# Reviewing a minibinder for a cupin domain

The target, a cupin type-2 domain-containing protein from the Terrabacteria group, poses a mixed chemical problem. Its site combines a strand with backbone groups available for pairing, several charged side chains, and a largely nonpolar pocket that includes histidines. An 84-residue minibinder has to accommodate them all in one pose. Structures and outcomes here are computed, so every verdict comes from a prediction and none from an assay.

Target sequence: MPHTVITDLAETVTIQPGAVVSKVVHRDEDLDISVFGFDAGEALTEHTASRTAIVQVLEGRLRFTADGEDLDAGPGFWLHMTPGTPHALEAVEPTLMLLTLVRPA

Starting binder: MLKFVFAKKVGNKNVTIYYEKEGDEFNFVAVIKYDGKTEIHEYDAEINEDDEVEIFIAPDSWGKEESRIGFTEEDKEKIKKVLQ

The two are predicted to dock like this:
């Protein structure tokens, strides 16, 4: 069975001035992996996802709100959200974020 | 070099789709502009076993359970032509 290696996730995306950027870096029948780049002050307003989500911060820092709770998300941050969890986020500084979306069995 | 595929308006959002090909691989890019904000999403698309286009794009900030731009069948036909 094949495996996939990405030796440096932070190199997959370049943060763009004034923008939120993302890239799907891996997908298979179990999950999708995306890297997001936020310029300082950029945000994703409150929304939900229909799939189980895991959020991690690779570099930088987010103010992350999940289910009404404000969270300080620096490097090493790991958050698991069930489908339908309301969440929002804003980059305090230029930030690289890893998003894992789990496909239903 | 990114090549234009199509553009459309979804509510207050202006969406432009590009692609580029490197070797045998396709990279699609969605540029979304609204309310002075810009989002840029690099994503995958492929033709599945049922000869239909599948889109694999990260969630955007417009807050829907579906993370899709609202690709219509007409949009997917334009993407399919790129993949063929």

At the start, the binder's fourth strand pairs with the target from Val20 to Val24. Binder residues Asp44, Glu46 and Phe56 gather around the target's Arg27, and the first helix lies against its Phe36, Leu44, Leu99 and Leu101. Each round mutates the current lead, the best design so far. Mutated residues always belong to the binder, and the partners named for them belong to the target.

## The paired strand and the helix region

Round 1 puts phenylalanine in place of both Glu42 and Tyr43. Glu42 hydrogen-bonds through its backbone to Ser22 and Val24 and rests against Lys23, while Tyr43 only grazes Val24. With the starting design as the baseline, the pair raises predicted affinity and becomes the current lead. Phe42 keeps the glutamate's contacts and adds Val21, whereas Phe43 has no stable partner. Covering that valine is a plausible source of the gain, though the mutations are not separated.

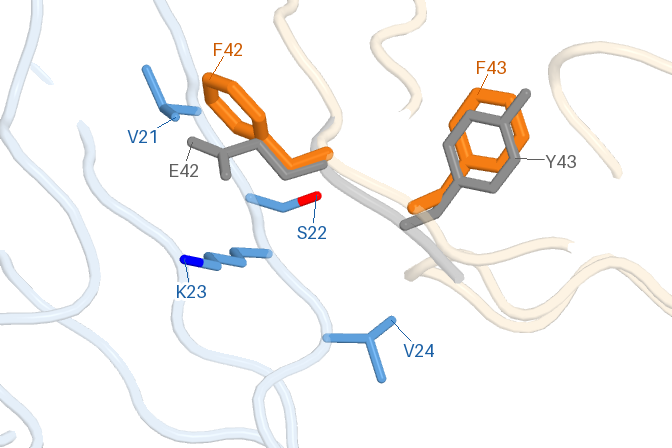
Phenylalanines in place of Glu42 and Tyr43 beside the target's Val21 to Val24, with old side chains gray, new ones orange and target residues blue. The close-ups each come from a single predicted structure, whose polar contacts are dashed; the discussion ignores those that don't recur across predictions.

Round 2 tries alanine in place of Ser67, a loop residue with no lasting target contact. When this is modeled, the complex is essentially unaffected, and the lead stays. The alanine finds no partner either, which probably explains the indifference.

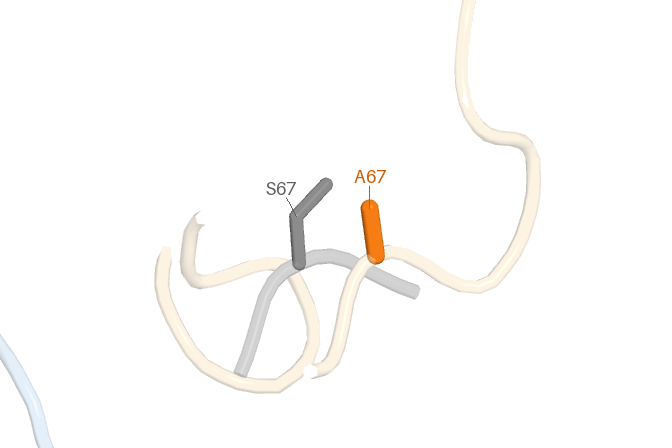
Alanine in place of Ser67, with no target residue near enough to draw.

Round 3 tests methionine in place of Ser61, a helix residue that has no steady partner in the current lead. What this variant does to predicted binding is improve it, and it is carried forward. Met61 lies against Asp32 and the pose shifts, bringing the binder's Trp62 onto the target's Phe36 and Leu44, and its Ile40 onto Gln16. The longer side chain may help both by filling space and by reseating the helix.

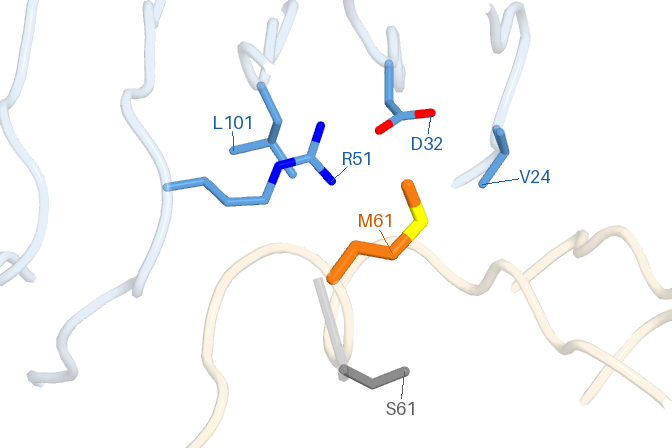
Methionine in place of Ser61, near the target's Val24, Asp32, Arg51 and Leu101.

## The strand and the target's Arg27

Round 4 places histidine in place of Phe56, which leans on Arg27. The computed call is that binding is down, so phenylalanine stays. His56 still touches the arginine and adds a hydrogen bond to it, but the binder loses the Glu46 salt bridge, the close fit of Asp44 against Arg27, and its backbone bond to Val24. The new bond seems to come at the expense of the surrounding arrangement.

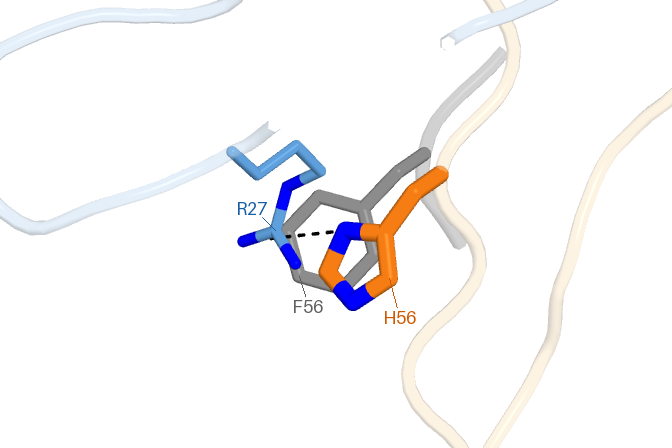
Histidine in place of Phe56, beside the target's Arg27.

Round 5 uses aspartate in place of Glu39, a strand residue that just brushes Val20. The model expects binding to fall sharply, and the lead is unchanged. Asp39 hydrogen-bonds to the Val20 backbone but sits near a like charge, the target's Glu42. The binder's Thr38 also loses its backbone bond to Val20 and its contact with Ala19. The shorter acid may disrupt this end of the strand pairing.

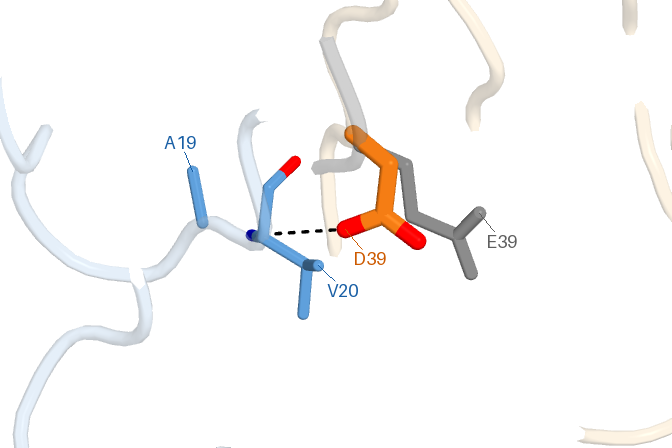
Aspartate in place of Glu39, with the target's Ala19 and Val20.

Round 6 combines tryptophan in place of Phe42, glutamate in place of Phe56 and serine in place of Glu65. The phenylalanines cover Val21 and Lys23, and Arg27, respectively; Glu65 has no regular partner. Model output shows impaired binding, and the set is dropped. Trp42 loses Val21 and the backbone bond to Val24. Glu56 forms a salt bridge with Arg103 but approaches the acidic Asp32, and the binder's Asp44 lets go of Arg27. Ser65 stays clear of the target. Either phenylalanine replacement could be responsible.

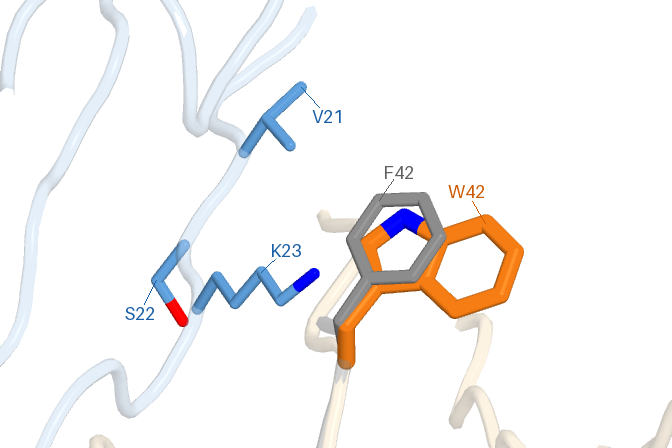
Tryptophan in place of Phe42, with the target's Val21, Ser22 and Lys23.

Round 7 brings glutamate in place of Phe42, tyrosine in place of Phe56 and phenylalanine in place of Trp62. The first two positions face the target's strand and Arg27. Trp62 fills the pocket, touching Phe36, Leu44, Val55, Phe64, Leu89, Met97 and Leu99 and hydrogen-bonding to His87. Against the current lead, the trio greatly lowers predicted affinity and is not kept. Glu42 gains a salt bridge to Lys23 but gives up Val21, and Tyr56 stays on Arg27. Phe62 reaches only Leu44, Ala49, His87 and Leu99. Reduced nonpolar coverage may be the cause, but no single mutation can be blamed.

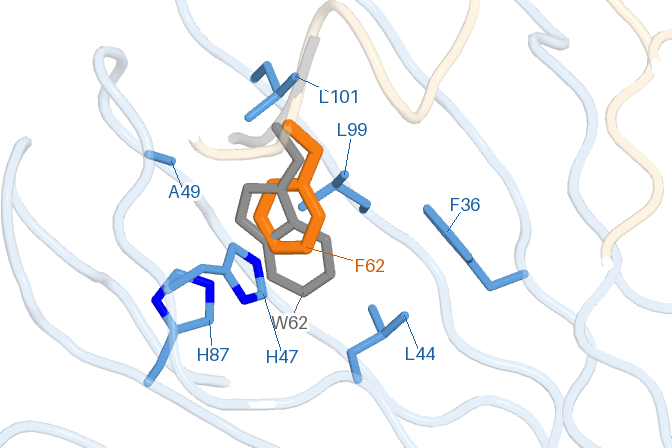
Phenylalanine in place of Trp62, among the target's Phe36, Leu44, His47, Ala49, His87, Leu99 and Leu101.

Round 8 pairs lysine in place of Phe42, the ring over Val21 and Lys23, with tryptophan in place of Glu46, a salt-bridge partner of Arg27. In the model, the complex is strongly destabilized, so the lead stands. Lys42 loses Val21 and the Val24 backbone bond, while Trp46 touches Arg27 without offering a countercharge. A positive side chain next to Lys23 may add to the cost.

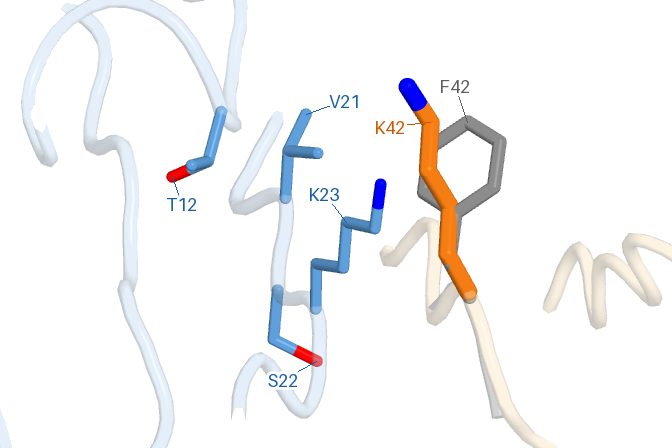
Lysine in place of Phe42, near the target's Thr12, Val21, Ser22 and Lys23.

Round 9 introduces glutamine in place of Phe56, on Arg27, and tryptophan in place of Ile57, a loop residue that skims Val24. The variant reduces predicted binding by a wide margin and is set aside. Both new residues hydrogen-bond to Arg27, Trp57 through its backbone. However, the pose shifts, and the binder loses the Asp44 salt bridge and the backbone bond to Val24. As in round 4, new bonds to the arginine appear to be a poor exchange for the existing ones.

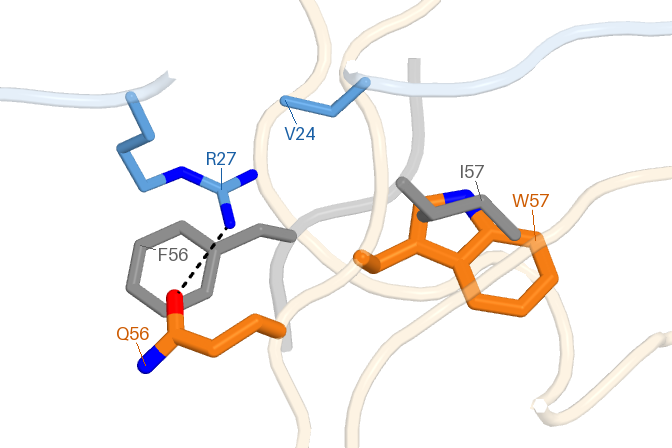
Glutamine in place of Phe56 and tryptophan in place of Ile57, by the target's Val24 and Arg27.

## The helix, the pocket and its rim

Round 10 has glutamate in place of Phe42, serine in place of Met61 and asparagine in place of Lys64. Phe42 covers Val21 and Lys23, Met61 meets Asp32, and Lys64 lightly touches Thr48 and Ser50. The prediction is that binding is down, and nothing is carried forward. The Val21 and Asp32 contacts disappear, Asn64 finds no partner, and the binder's Trp62 loses its bond to His87. Undoing mutations from rounds 1 and 3 probably accounts for the decline.

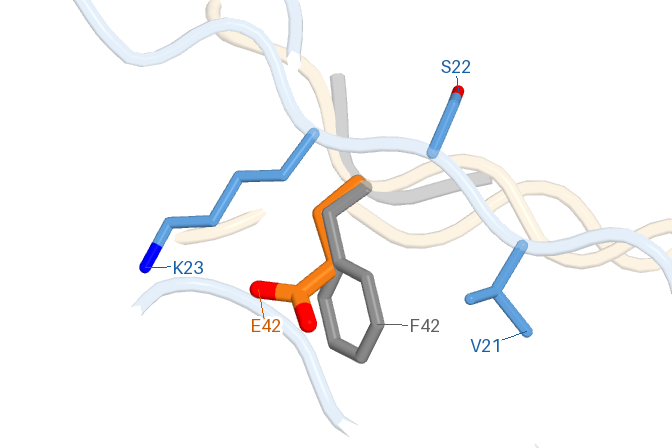
Glutamate in place of Phe42, facing the target's Val21, Ser22 and Lys23.

Round 11 sets phenylalanine in place of Trp62, tyrosine in place of Lys64 and serine in place of Glu66. Trp62 occupies the pocket, while the loop residues hardly reach the target, Lys64 near Thr48 and Ser50, and Glu66 near Glu46 and His47. The model expects binding to rise, and this becomes the current lead. Phe62 sits among Leu44, His47, Ala49, Met81, His87 and Leu99. Tyr64 lies along Leu44, Thr45 and His47 at the rim and hydrogen-bonds to Thr45, including its backbone, while Ser66 only brushes Thr45. Phe62 also appeared in the unfavorable round 7, so its value may depend on its companions. Tyr64 is a likely contributor, although it is not tested alone.

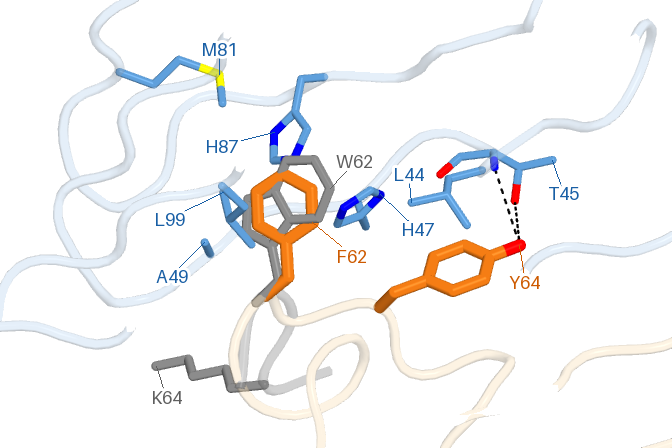
Phenylalanine in place of Trp62 and tyrosine in place of Lys64, with the target's Leu44, Thr45, His47, Ala49, Met81, His87 and Leu99.

Round 12 applies glutamate in place of Phe42 and serine in place of Met61 to this lead, where Phe42 covers Val21 and Lys23, and Met61 now spans Val24 and Asp32. The model reports severely impaired binding, and both are discarded. Glu42 forms a salt bridge with Lys23 but leaves Val21, and Ser61 merely grazes Leu101. An exposed ion pair apparently cannot repay the lost packing.

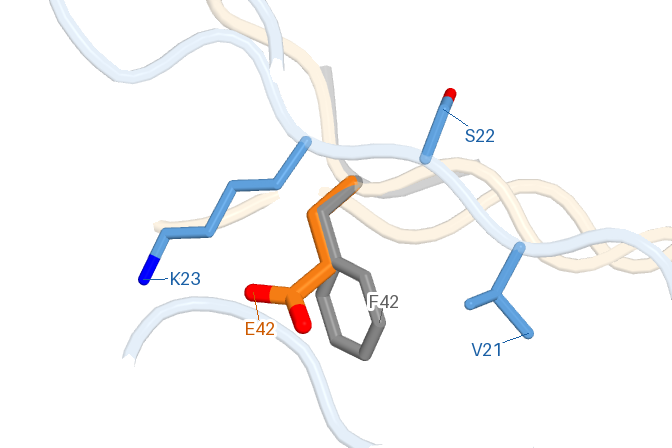
Glutamate in place of Phe42, alongside the target's Val21, Ser22 and Lys23.

Round 13 examines histidine in place of Phe62, the ring in the pocket. Relative to the current lead, this lowers predicted affinity steeply, and Phe62 remains. His62 retains only His47 and Leu99, losing Leu44, Ala49, Met81 and His87. A smaller, more polar ring probably underfills this mostly nonpolar space.

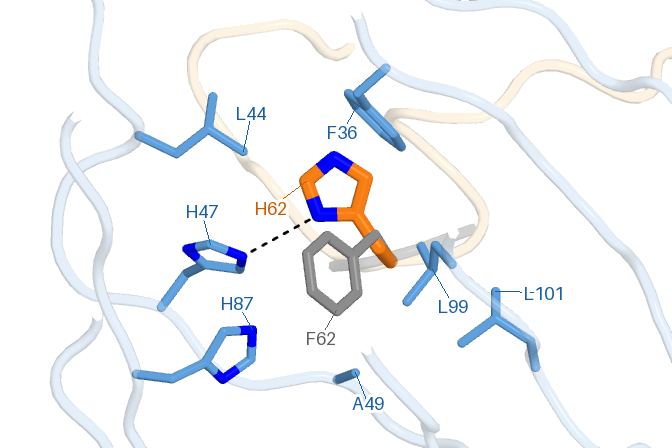
Histidine in place of Phe62, amid the target's Phe36, Leu44, His47, Ala49, His87, Leu99 and Leu101.

Round 14 joins glutamine in place of Phe42, over Val21 and Lys23, to leucine in place of Tyr64, which bonds to Thr45 at the rim. The modeled complex is destabilized, and the lead holds. Gln42 preserves the backbone pairing but misses Val21. Leu64 keeps Leu44 and His47 but, lacking a hydroxyl, loses Thr45. Either loss could matter.

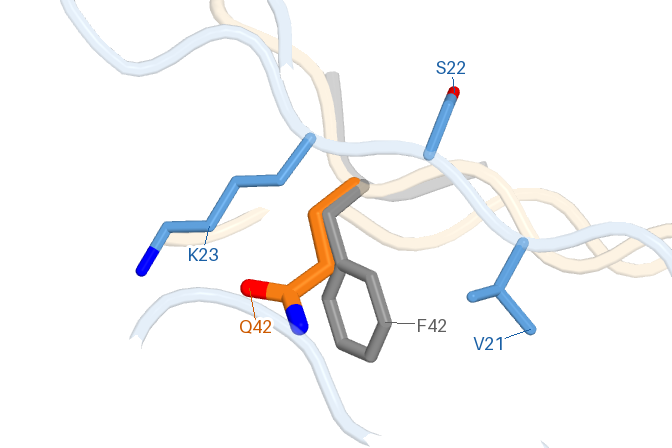
Glutamine in place of Phe42, next to the target's Val21, Ser22 and Lys23.

## Along the strand and into the pocket

Round 15 puts phenylalanine in place of Asp44, which nestles against Arg27 in a salt bridge. The effect on predicted binding is to reduce it, so the aspartate stays. Phe44 turns to Val24, and the binder's Phe62 gains Val55 but loses His47 and Ala49. Charge pairing seems more useful here than added nonpolar surface.

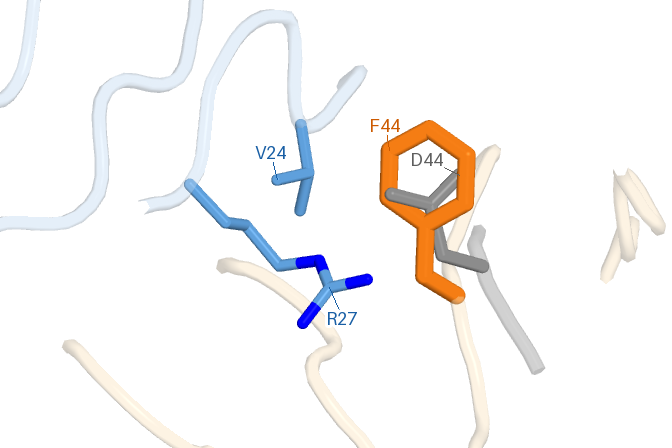
Phenylalanine in place of Asp44, near the target's Val24 and Arg27.

Round 16 takes leucine in place of Glu39, asparagine in place of Asp44 and glutamine in place of Glu46. The first scarcely touches Val20, and the others form salt bridges with Arg27. The computed call is that binding is far down, and the set is rejected. Leu39 settles against Val20, but neither amide holds Arg27, and the binder's Phe62 loses Ala49 and Met81. Since the amides resemble the acids in shape, lost charge is a likely cause, though Leu39 may share the blame.

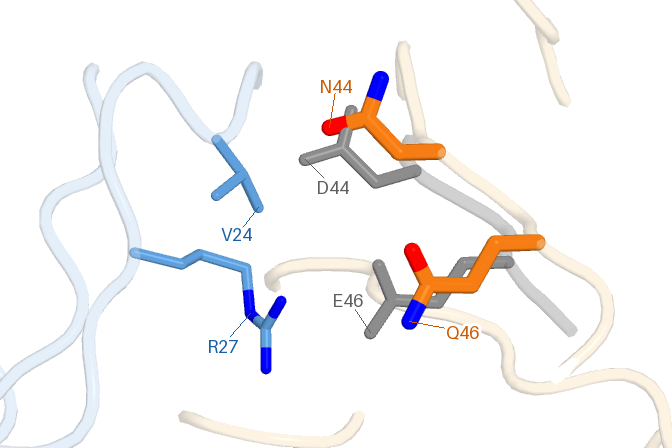
Asparagine in place of Asp44 and glutamine in place of Glu46, with the target's Val24 and Arg27.

Round 17 tries leucine in place of Ile40 and tyrosine in place of Phe42. Both original residues touch Val21 and pair with the target's backbone, and Phe42 also meets Lys23. The model expects binding to hold, and the lead stays as it is. The replacements reproduce these contacts, suggesting that similar shapes serve about equally well.

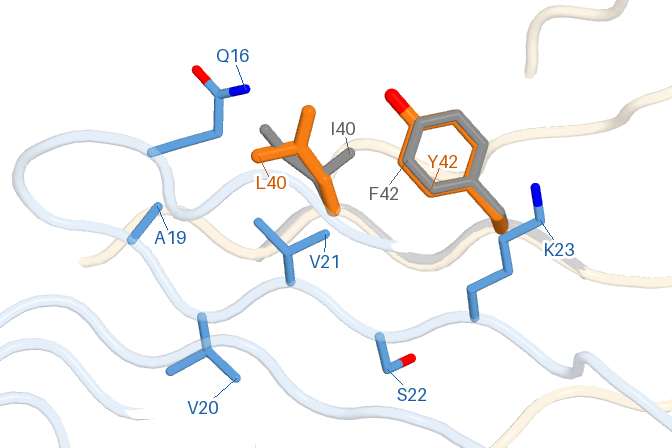
Leucine in place of Ile40 and tyrosine in place of Phe42, along the target's Gln16 and Ala19 to Lys23.

Round 18 tests tyrosine in place of Phe62, which contacts Leu44, His47, Ala49, Met81, His87 and Leu99. Model output indicates impaired binding, so phenylalanine is retained. Tyr62 adds Phe36 and a hydrogen bond to His87 but loses Met81, and the binder's Met61 leaves Val24. Burying the hydroxyl may cost more than its bond returns.

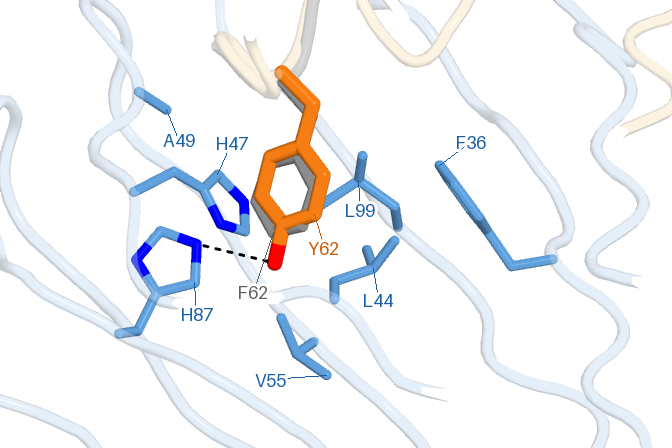
Tyrosine in place of Phe62, surrounded by the target's Phe36, Leu44, His47, Ala49, Val55, His87 and Leu99.

## What the target asks of a binder

The best design is the lead from round 11, carrying Phe42, Phe43, Met61, Phe62, Tyr64 and Ser66. It is predicted to bind far better than the start, with a confidently modeled interface.

Final binder: MLKFVFAKKVGNKNVTIYYEKEGDEFNFVAVIKYDGKTEIHFFDAEINEDDEVEIFIAPDMFGYESSRIGFTEEDKEKIKKVLQ

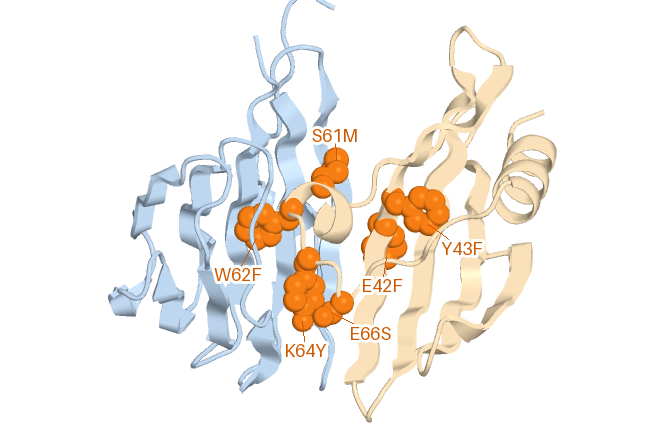
The final complex, with the target pale blue, the binder pale orange and side chains that differ from the start as orange spheres.

The predictions favor unbroken backbone pairing from binder positions 38, 40 and 42 to the target's Val20, Ser22 and Val24. Position 40 suits isoleucine or leucine, and position 42 a phenylalanine or tyrosine that covers the target's Val21. Around the target's Arg27, they favor acids at 44 and 46 with phenylalanine at 56. Toward the pocket, they favor methionine at 61 and phenylalanine at 62, together with a tyrosine at 64 that can both lie on the rim and bond to the target's Thr45.

They disfavor aspartate at 39, histidine at 56, loss of the charge at 44, and histidine or tyrosine at 62. Variants with charged, amide or tryptophan side chains at 42 also fare worse, though always alongside other mutations. Across the site, a new hydrogen bond or salt bridge is generally not expected to help when it displaces existing packing or strand pairing.